# Reshaping a nanobody against an ArsC family reductase

Our starting design is a nanobody that sits with all three CDR loops against an ArsC family reductase from Pseudomonadota, covering neighboring helices and reaching both ends of the target chain.

Here is the target: MTQSVTLYGIKSCDTMRKARAWLDEHGIAYVFHDYKSQGIDAVHLRKWIKQVGWEKLLNKAGTTFRKLPEADTTNLTEERAVALMVAQPSMIKRPVLAAGDALEVGFKPDAYENFFSKA

And here is the starting nanobody: EVQLVESGGGLVQPGGSLRLSCAASGFTFSSSFMSWVRQAPGKGLEWIGRISSSGTTNYNPSLKSLVTISRDNSKNTLYLQMNSLRAEDTATYYCARGAPGPYMGAAIWGQGTTVTVSS

Computed backbone of the complex, before any changes:
């Protein structure tokens, strides 16, 4: 069975441009999933969370998260993190690279090299 | 335009060896992942293996003992060495740019070279 490679993220982001350039240079065909235009649902996020944990996926460093009321950010749980990321996809870390069940969060050239070198 | 041209196919006796070549142009070969796939008559595509830009190889476990993939970046050429060939290795062999093992369907590949193993 063939599997597609999907790159998730936001189109106008420097890290995304670097990730897409790396994939193009290395000849990796992929589908781009734009969080802003296509969204992402809780079922999809929970699948990722089982693999990497919600804390790895939630972008706490961005202004969207930092502008939230304190009540919304204290005592975070998986359920609350999923709700935040569904409502505001800019709070999902980017890029996320997926192929089948394999998942890589963030972009580093050596991590991408390793991702595609595995059997 | 990406172009991949396979050569070196032909008729070989069971137990024999054959080296296939793939001449590549239209992209930076030294930065690209490269793969070999094959299709036996009346069968689906079968992934043989891939080689990373740094030379790390990965093989279909059922074929690992029979094949070796190598590259010569100075000649923009990908190679497939096959040993101990059997009748079931009769197929059209394709090189492909970047096709990671799980993703074989719509990958860019050449027109193929035919290997016939006949007793």
């Amino acid at each position: 069975m063939t599997q597609s490679v999907t790159l998730y993220g936001i189109k106008s982001c420097d890290t995304m441009r670097k990730a897409r350039a790396w994939l193009d240079e290395h000849g990796i065909a992929y589908v781009f999933h734009d969080y802003k235009s296509q969204g992402i649902d809780a079922v999809h996020l929970r699948k990722w969370i089982k693999q990497v944990g919600w804390e790895k996926l939630l972008n706490k460093a961005g202004t969207t998260f930092r502008k939230l009321p304190e009540a919304d950010t204290t005592n975070l749980t998986e359920e609350r993190a999923v709700a935040l990321m569904v409502a505001q996809p800019s709070m999902i870390k980017r890029p996320v690279l997926a192929a089948g069940d394999a998942l890589e969060v963030g972009f580093k050239p050596d991590a991408y090299e390793n991702f595609f070198s595995k059997a | 335009e990406v172009q991949l041209v396979e050569s070196g196919g032909g008729l070989v006796q069971p137990g024999g060896s054959l080296r296939l070549s793939c001449a590549a142009s239209g992209f930076t070969f030294s930065s690209s992942f490269m793969s070999w796939v094959r299709q036996a008559p009346g069968k689906g595509l079968e992934w043989i293996g891939r080689i990373s830009s740094s030379g790390t190889t990965n093989y279909n476990p059922s074929l690992k003992s029979l094949v070796t993939i190598s590259r010569d970046n100075s000649k923009n050429t990908l190679y497939l060495q096959m040993n101990s060939l059997r009748a079931e290795d009769t197929a059209t062999y394709y090189c492909a740019r970047g096709a990671p093992g799980p993703y074989m369907g719509a990958a860019i590949w050449g027109q193929g070279t035919t290997v016939t193993v006949s007793s």

Numbering runs sequentially along each chain, without an antibody scheme. In the middle of the interface, the binder's Phe33 lies among the target's Trp22, His26, Ile28, Glu113 and Phe116. On one side, CDR2 serines hydrogen-bond to target Glu113. On the other, binder Arg97 holds the backbone of target Asp24 and Glu25, near the end of a helix.

Every structure here is predicted, and every outcome comes from comparing computed interfaces, with nothing measured. Each variant is built on the best design so far, which we call the baseline.

## CDR1, CDR2 and the acidic side chains

We begin with Ser54Arg in CDR2, a swap favored by the calculation. The serine hydrogen-bonds to target Glu113. The arginine lies against that glutamate and reaches on to form a salt bridge with target Asp110. A long, positive side chain plausibly suits a helix with acids a turn apart. Arg54 joins the baseline.

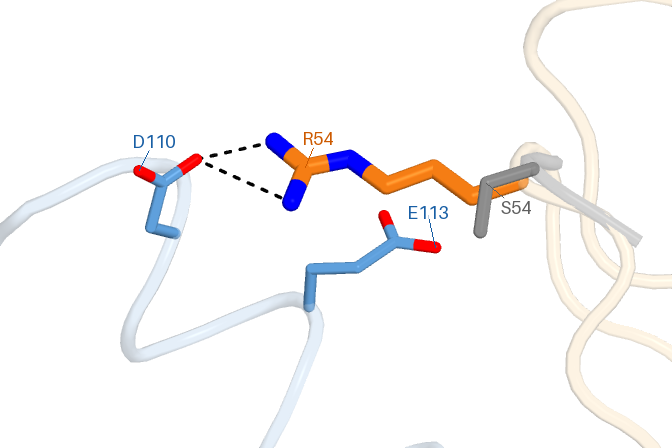
Ser54Arg beside target Asp110 and Glu113, with the old side chain in gray, the new one in orange and target residues in blue. Only one of the repeated predictions is pictured each time, with dashes for its possible hydrogen bonds; the text goes by what most predictions agree on, which may be fewer bonds.

Over in CDR1, Ser31Lys is computed to be favorable. The serine's hydrogen bond to target Glu25 becomes a salt bridge, while the backbone bond to target His26 stays. Charge pairing may again be the reason, though contacts also shift in the other loops. We carry Lys31 forward.

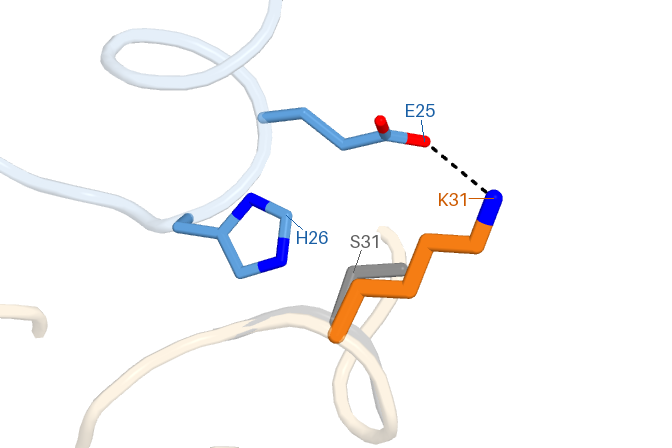
Ser31Lys beside target Glu25 and His26.

Next comes Arg50Leu in CDR2, and the calculation is indifferent. The arginine hydrogen-bonds to the backbone of target Phe116 and Ser117, which the leucine only grazes. Binder Ser52 and Asn58 regain bonds to target Glu113 and Ser117, perhaps compensating. The baseline keeps its arginine.

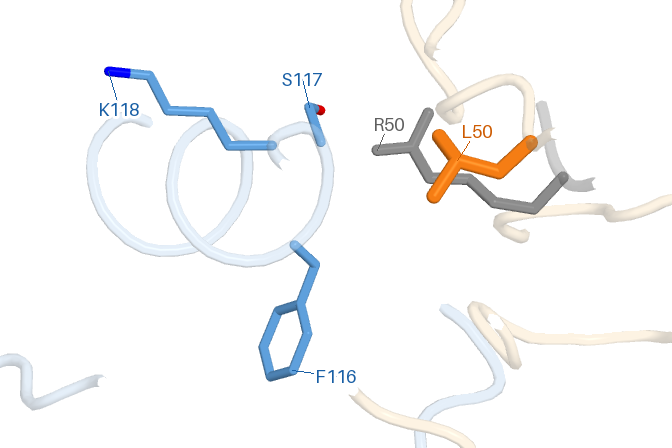
Arg50Leu near target Phe116, Ser117 and Lys118.

## The central patch and its surroundings

Now take Phe33Tyr, Arg54Lys and Tyr103Phe, one swap in each CDR. This variant is strongly disfavored by the calculation. In the baseline, these positions supply the central packing, the salt bridge to target Asp110 and the contact with target Gln3, respectively. The variant cannot be placed reliably on the target, so we have no new contacts to read and cannot divide the blame.

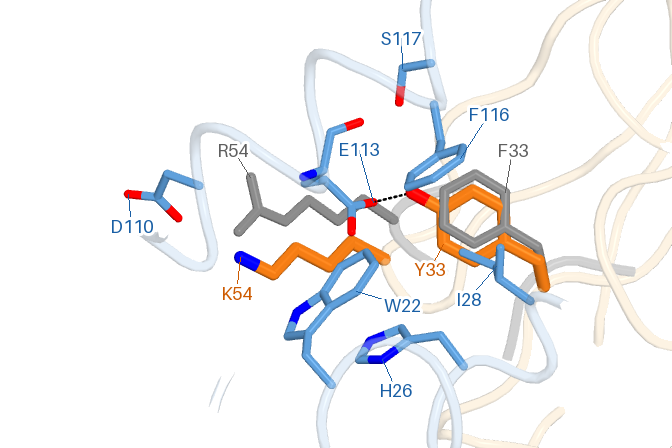
Phe33Tyr and Arg54Lys, with target residues including His26, Asp110, Glu113 and Phe116.

Combining Lys31Ile and Phe33Leu in CDR1 with Tyr103Leu in CDR3 is computed to be highly unfavorable. The swaps remove the charge facing target Glu25, the ring against target Ile28 and Phe116, and the ring beside target Gln3. No dependable arrangement emerges, and any of these losses could contribute.

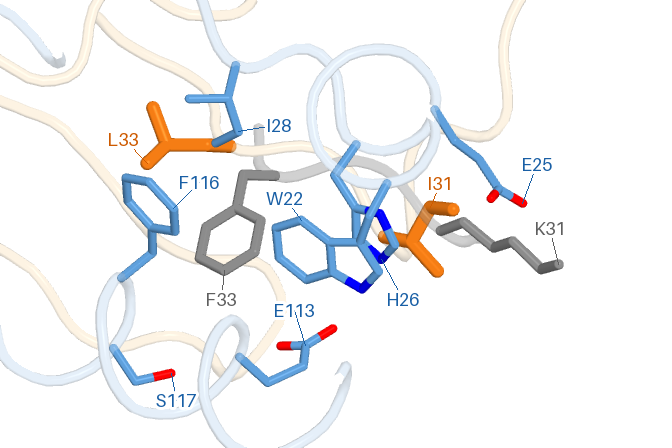
Phe33Leu and Lys31Ile, with target residues including Glu25, His26, Ile28 and Phe116.

At the base of CDR3, Arg97His is heavily disfavored. Histidine still rests against target Gly27, but the arginine's hydrogen bonds to the backbone of target Asp24 and Glu25 disappear. The carbonyl oxygens exposed at a helix's C-terminal end welcome a positive donor, and histidine is probably too short to reach them.

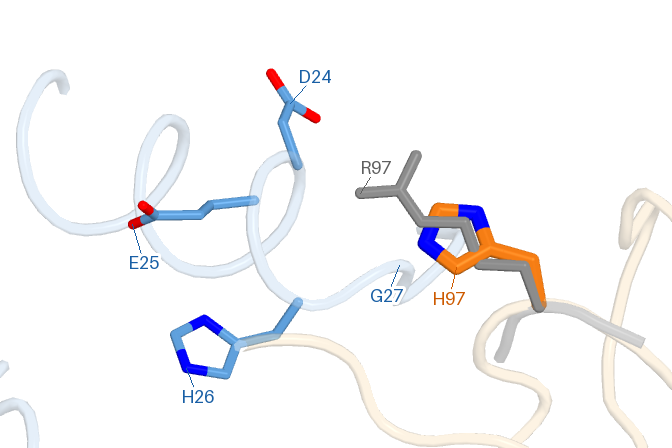
Arg97His beside target Asp24, Glu25, His26 and Gly27.

What about Phe33Tyr alone? It is computed to be very unfavorable. Phenylalanine nestles against target His26, Ile28, Glu113 and Phe116, whereas with tyrosine the nanobody's placement becomes uncertain. The added hydroxyl may be hard to accommodate there. This swap could by itself account for the earlier result with Arg54Lys and Tyr103Phe, although that does not clear those two.

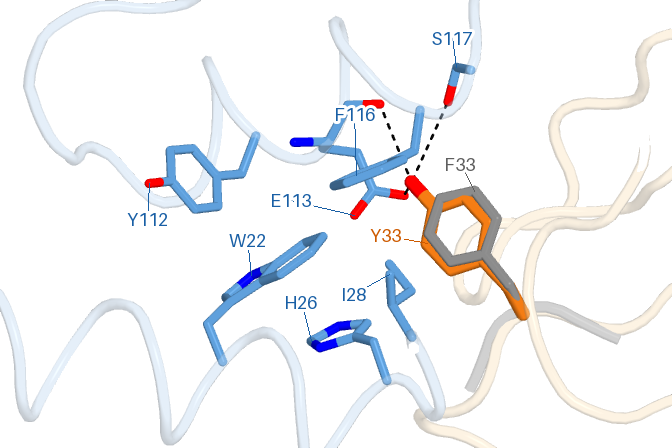
Phe33Tyr among target residues including Trp22, His26, Ile28 and Phe116.

## Where CDR3 and CDR2 flank the center

Our next variant joins Arg50Leu in CDR2 with Ala99Pro and Pro100Gly in CDR3, and the set is favored by the calculation. In effect, the proline moves back one place. Binder Ala99 has no lasting contact, but Pro99 meets target Ile28. Meanwhile Gly100 gives up the old proline's contacts with target Ile28 and Phe116, and Leu50 again loses the arginine's hydrogen bonds.

Further along the loop, the backbone bond to target Gln3 passes from binder Tyr103 to Pro102. Since Arg50Leu alone is neutral, a reshaped CDR3 is a reasonable explanation, but neither loop swap is isolated. All three enter the baseline.

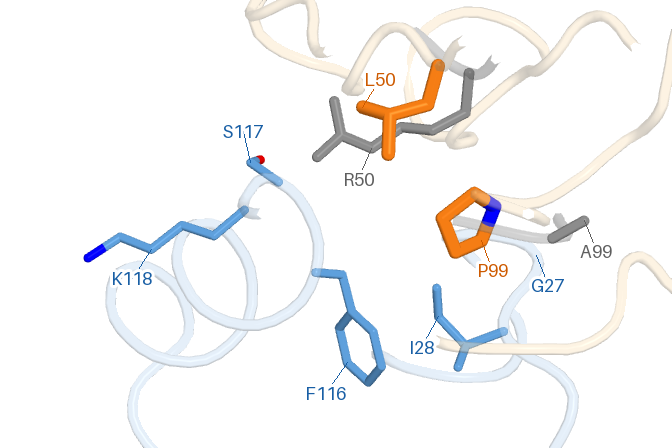
Arg50Leu and Ala99Pro, with target residues including Ile28, Phe116 and Ser117.

Ser52Tyr, in CDR2, is computed to be unfavorable. The tyrosine trades the serine's hydrogen bond to target Glu113 for one to target His26, and leans on both residues. But look at its neighbors: binder Phe33 and Ser53 lose contacts with Glu113, and Arg54 loses its salt bridge to target Asp110. The ring appears to crowd an arrangement that a small residue permits, so Ser52 stays.

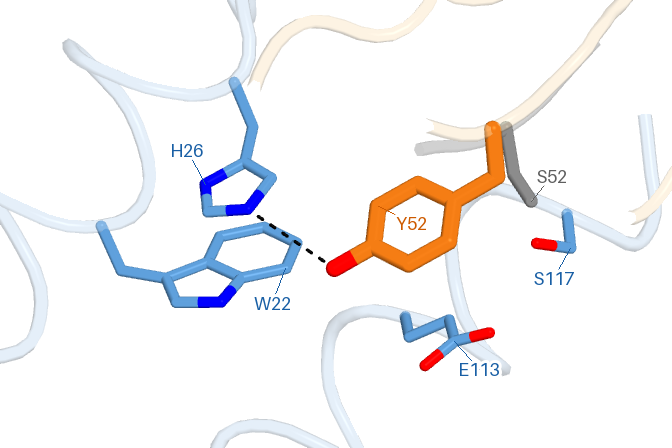
Ser52Tyr beside target Trp22, His26, Glu113 and Ser117.

## The rim of the interface

Back in CDR1, Lys31Arg makes no appreciable difference to the calculation. In the current baseline, Lys31 touches target Glu25 without the salt bridge we saw earlier. Arginine forms that bridge, while binder Phe33 loses contact with target Ile28. These changes may offset each other, and we keep lysine.

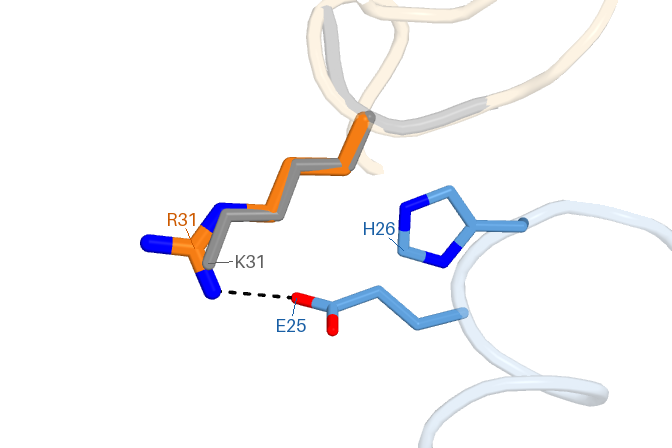
Lys31Arg beside target Glu25 and His26.

The opposite exchange in CDR2, Arg54Lys, is computed to be neutral. Lysine preserves both the salt bridge to target Asp110 and the backbone bond to target Glu113, suggesting that either long, positive side chain can serve. Arg54 remains.

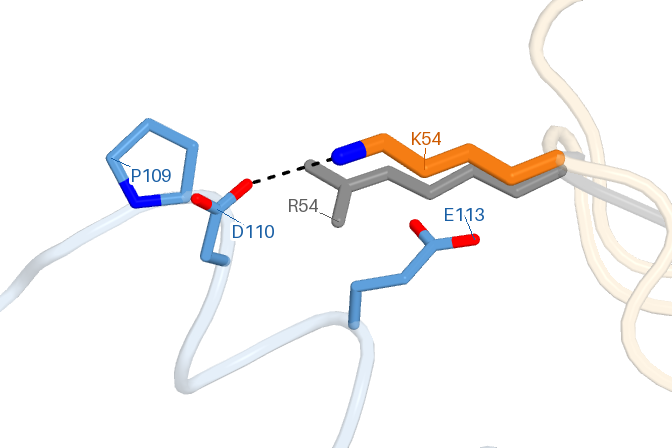
Arg54Lys near target Pro109, Asp110 and Glu113.

With Tyr103Leu in CDR3, the calculation comes out about level. The tyrosine now rests against the target's terminal Ala119, while leucine only brushes the target's Gln3, Ala99 and Phe115. The ring seems to contribute little in this setting. The baseline is unchanged.

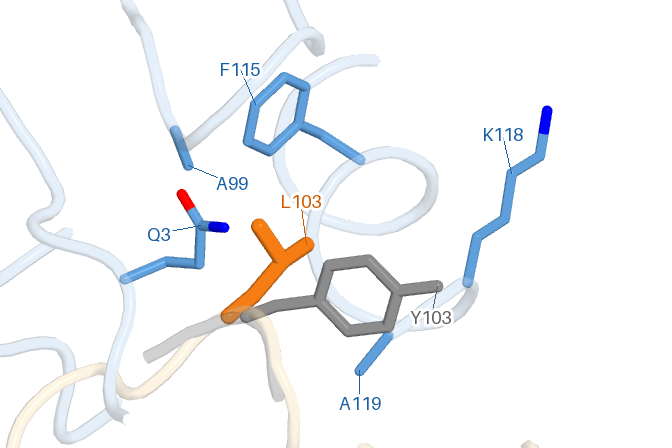
Tyr103Leu, with target residues including Gln3, Ala99, Phe115 and Ala119.

## The helix end and the adjoining patch

We return to the base of CDR3 with Arg97Thr, which is disfavored by the calculation. Threonine scarcely reaches target Gly27 and loses the bonds to the backbone of target Asp24 and Glu25. Binder Lys31 and Arg54 also lose backbone bonds to the target. As with histidine, the likely problem is a side chain too short to cap the helix.

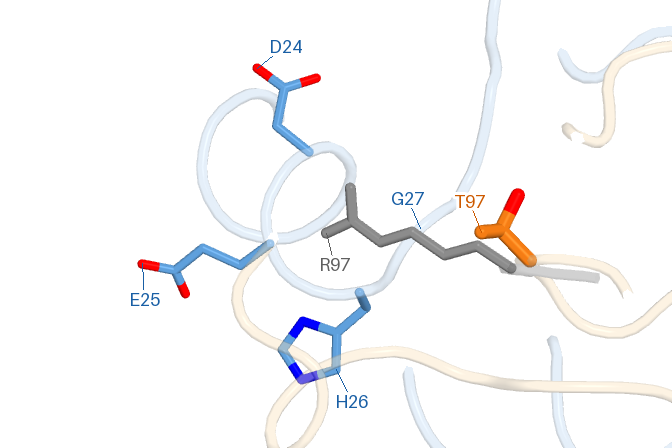
Arg97Thr beside target Asp24, Glu25, His26 and Gly27.

Phe33Tyr, tried on the present baseline, is computed to be unfavorable, though the penalty is smaller than before. This time we can read the contacts. The ring keeps most of phenylalanine's packing, and the hydroxyl hydrogen-bonds to target Ser117 and the backbone of target Glu113. Elsewhere, binder Arg54 loses its backbone bond to Glu113. The contacts alone do not explain the result; perhaps the new bonds fail to repay the cost of taking a hydroxyl out of water.

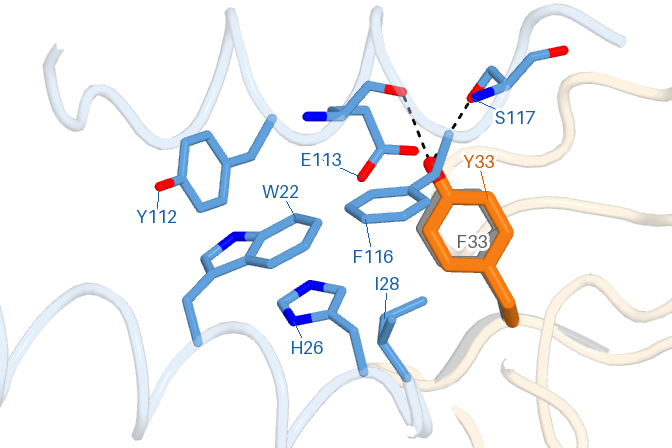
Phe33Tyr among target residues including His26, Glu113, Phe116 and Ser117.

Now consider Ser32Arg, Leu50Tyr and Pro99Val, spread across the three CDRs. Together they are strongly disfavored. In the baseline, Ser32 bonds to the backbone of target His26, Leu50 skims target Phe116 and Ser117, and Pro99 meets target Ile28. The variant yields no trustworthy complex. Added bulk or a looser CDR3 could be responsible, but we cannot separate them.

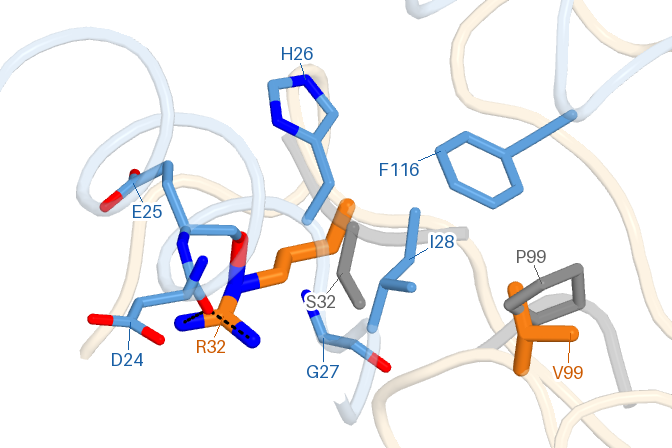
Ser32Arg and Pro99Val, with target residues including Glu25, His26 and Ile28.

Phe33Trp in CDR1, together with Leu50Arg and Arg54Lys in CDR2, is computed to be sharply unfavorable. Tryptophan keeps the backbone bond to target His26 but loses phenylalanine's contact with target Ile28. Arg50 bonds to the backbone of target Ala119, Lys54 retains the bridge to target Asp110, and binder Ser53 loses a bond to target Glu113. Exchanges between these residues at 50 and 54 are neutral on their own, so suspicion falls on the larger ring, although it is not tested alone. The baseline stands.

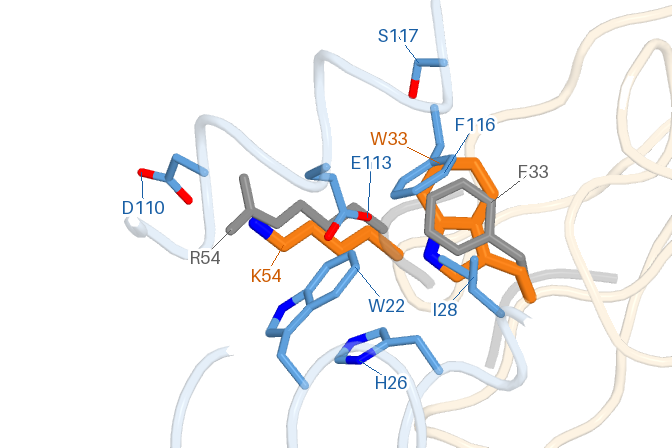
Phe33Trp and Arg54Lys, with target residues including His26, Ile28, Asp110 and Glu113.

## The CDR3 tip and the target's chain ends

At the tip of CDR3, Gly101Ser is neither favored nor disfavored. Glycine makes only glancing contact with target Met1 and Thr2. Serine lies against target Ala119, and binder Met104 picks up the target's Ala99, Phe115 and Ala119. These added contacts bring no computed benefit, so we keep glycine.

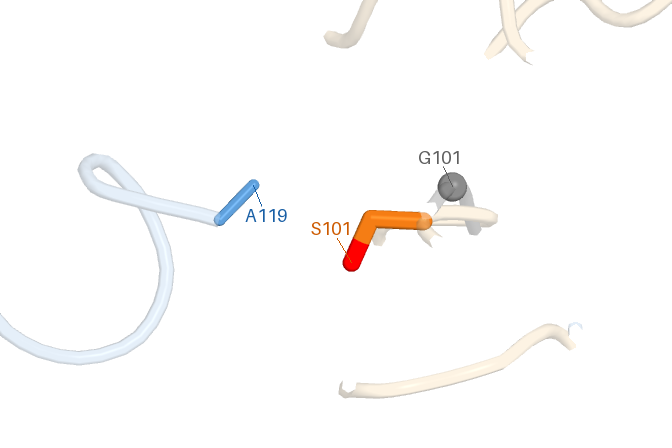
Gly101Ser beside target Ala119.

Gly101Pro, at the same position, leaves the calculation essentially unmoved. In place of glycine's faint contacts, the proline's backbone hydrogen-bonds to target Thr2. Chain ends are often mobile, which may be why contact with either end counts for little here. This swap is not carried forward.

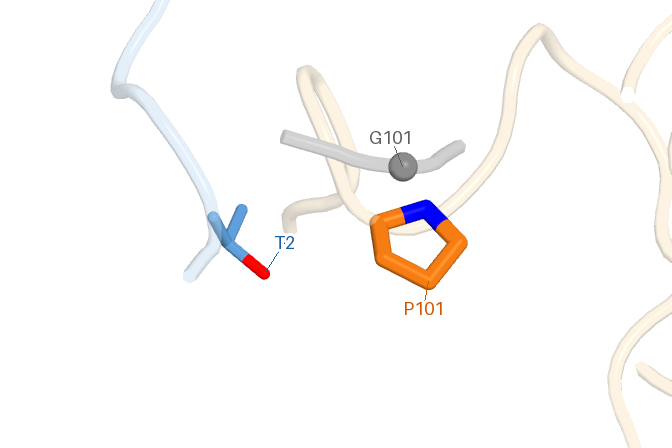
Gly101Pro beside target Thr2.

## The whole interface

The best design overall carries Ser31Lys, Arg50Leu, Ser54Arg, Ala99Pro and Pro100Gly. It is strongly favored over the start, and its interface is predicted with confidence.

Here is its sequence: EVQLVESGGGLVQPGGSLRLSCAASGFTFSKSFMSWVRQAPGKGLEWIGLISSRGTTNYNPSLKSLVTISRDNSKNTLYLQMNSLRAEDTATYYCARGPGGPYMGAAIWGQGTTVTVSS

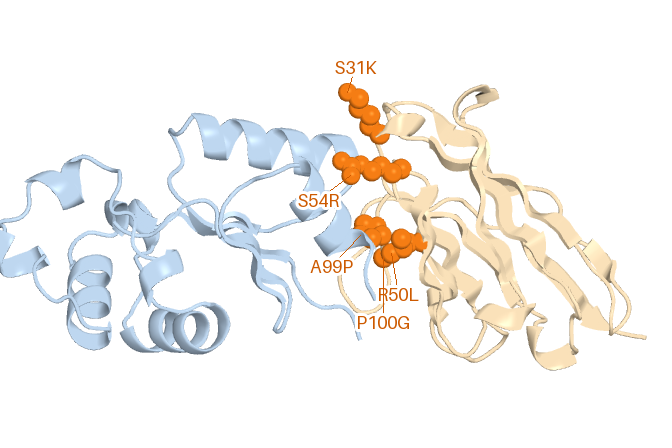
The whole final complex, with the target in pale blue, the binder in pale orange and side chains that differ from the start as orange spheres.

So what does this target want from a binder? The predictions favor two anchors. One is phenylalanine at binder position 33, set among target His26, Ile28, Glu113, Phe116 and Ser117. The other is arginine at 97, reaching the backbone of target Asp24 and Glu25.

Around these anchors, they favor long, positive side chains at binder positions 31 and 54, facing target Glu25 and Asp110, with lysine and arginine about equal. They prefer serine to tyrosine at 52, beside target Glu113, and they favor Pro99 with Gly100, a pair tested only alongside Leu50. Binder positions 50, 101 and 103 tolerate the single swaps tried.

What the predictions advise against is shortening Arg97, crowding position 52 or replacing Phe33, even with a close relative that offers extra hydrogen bonds.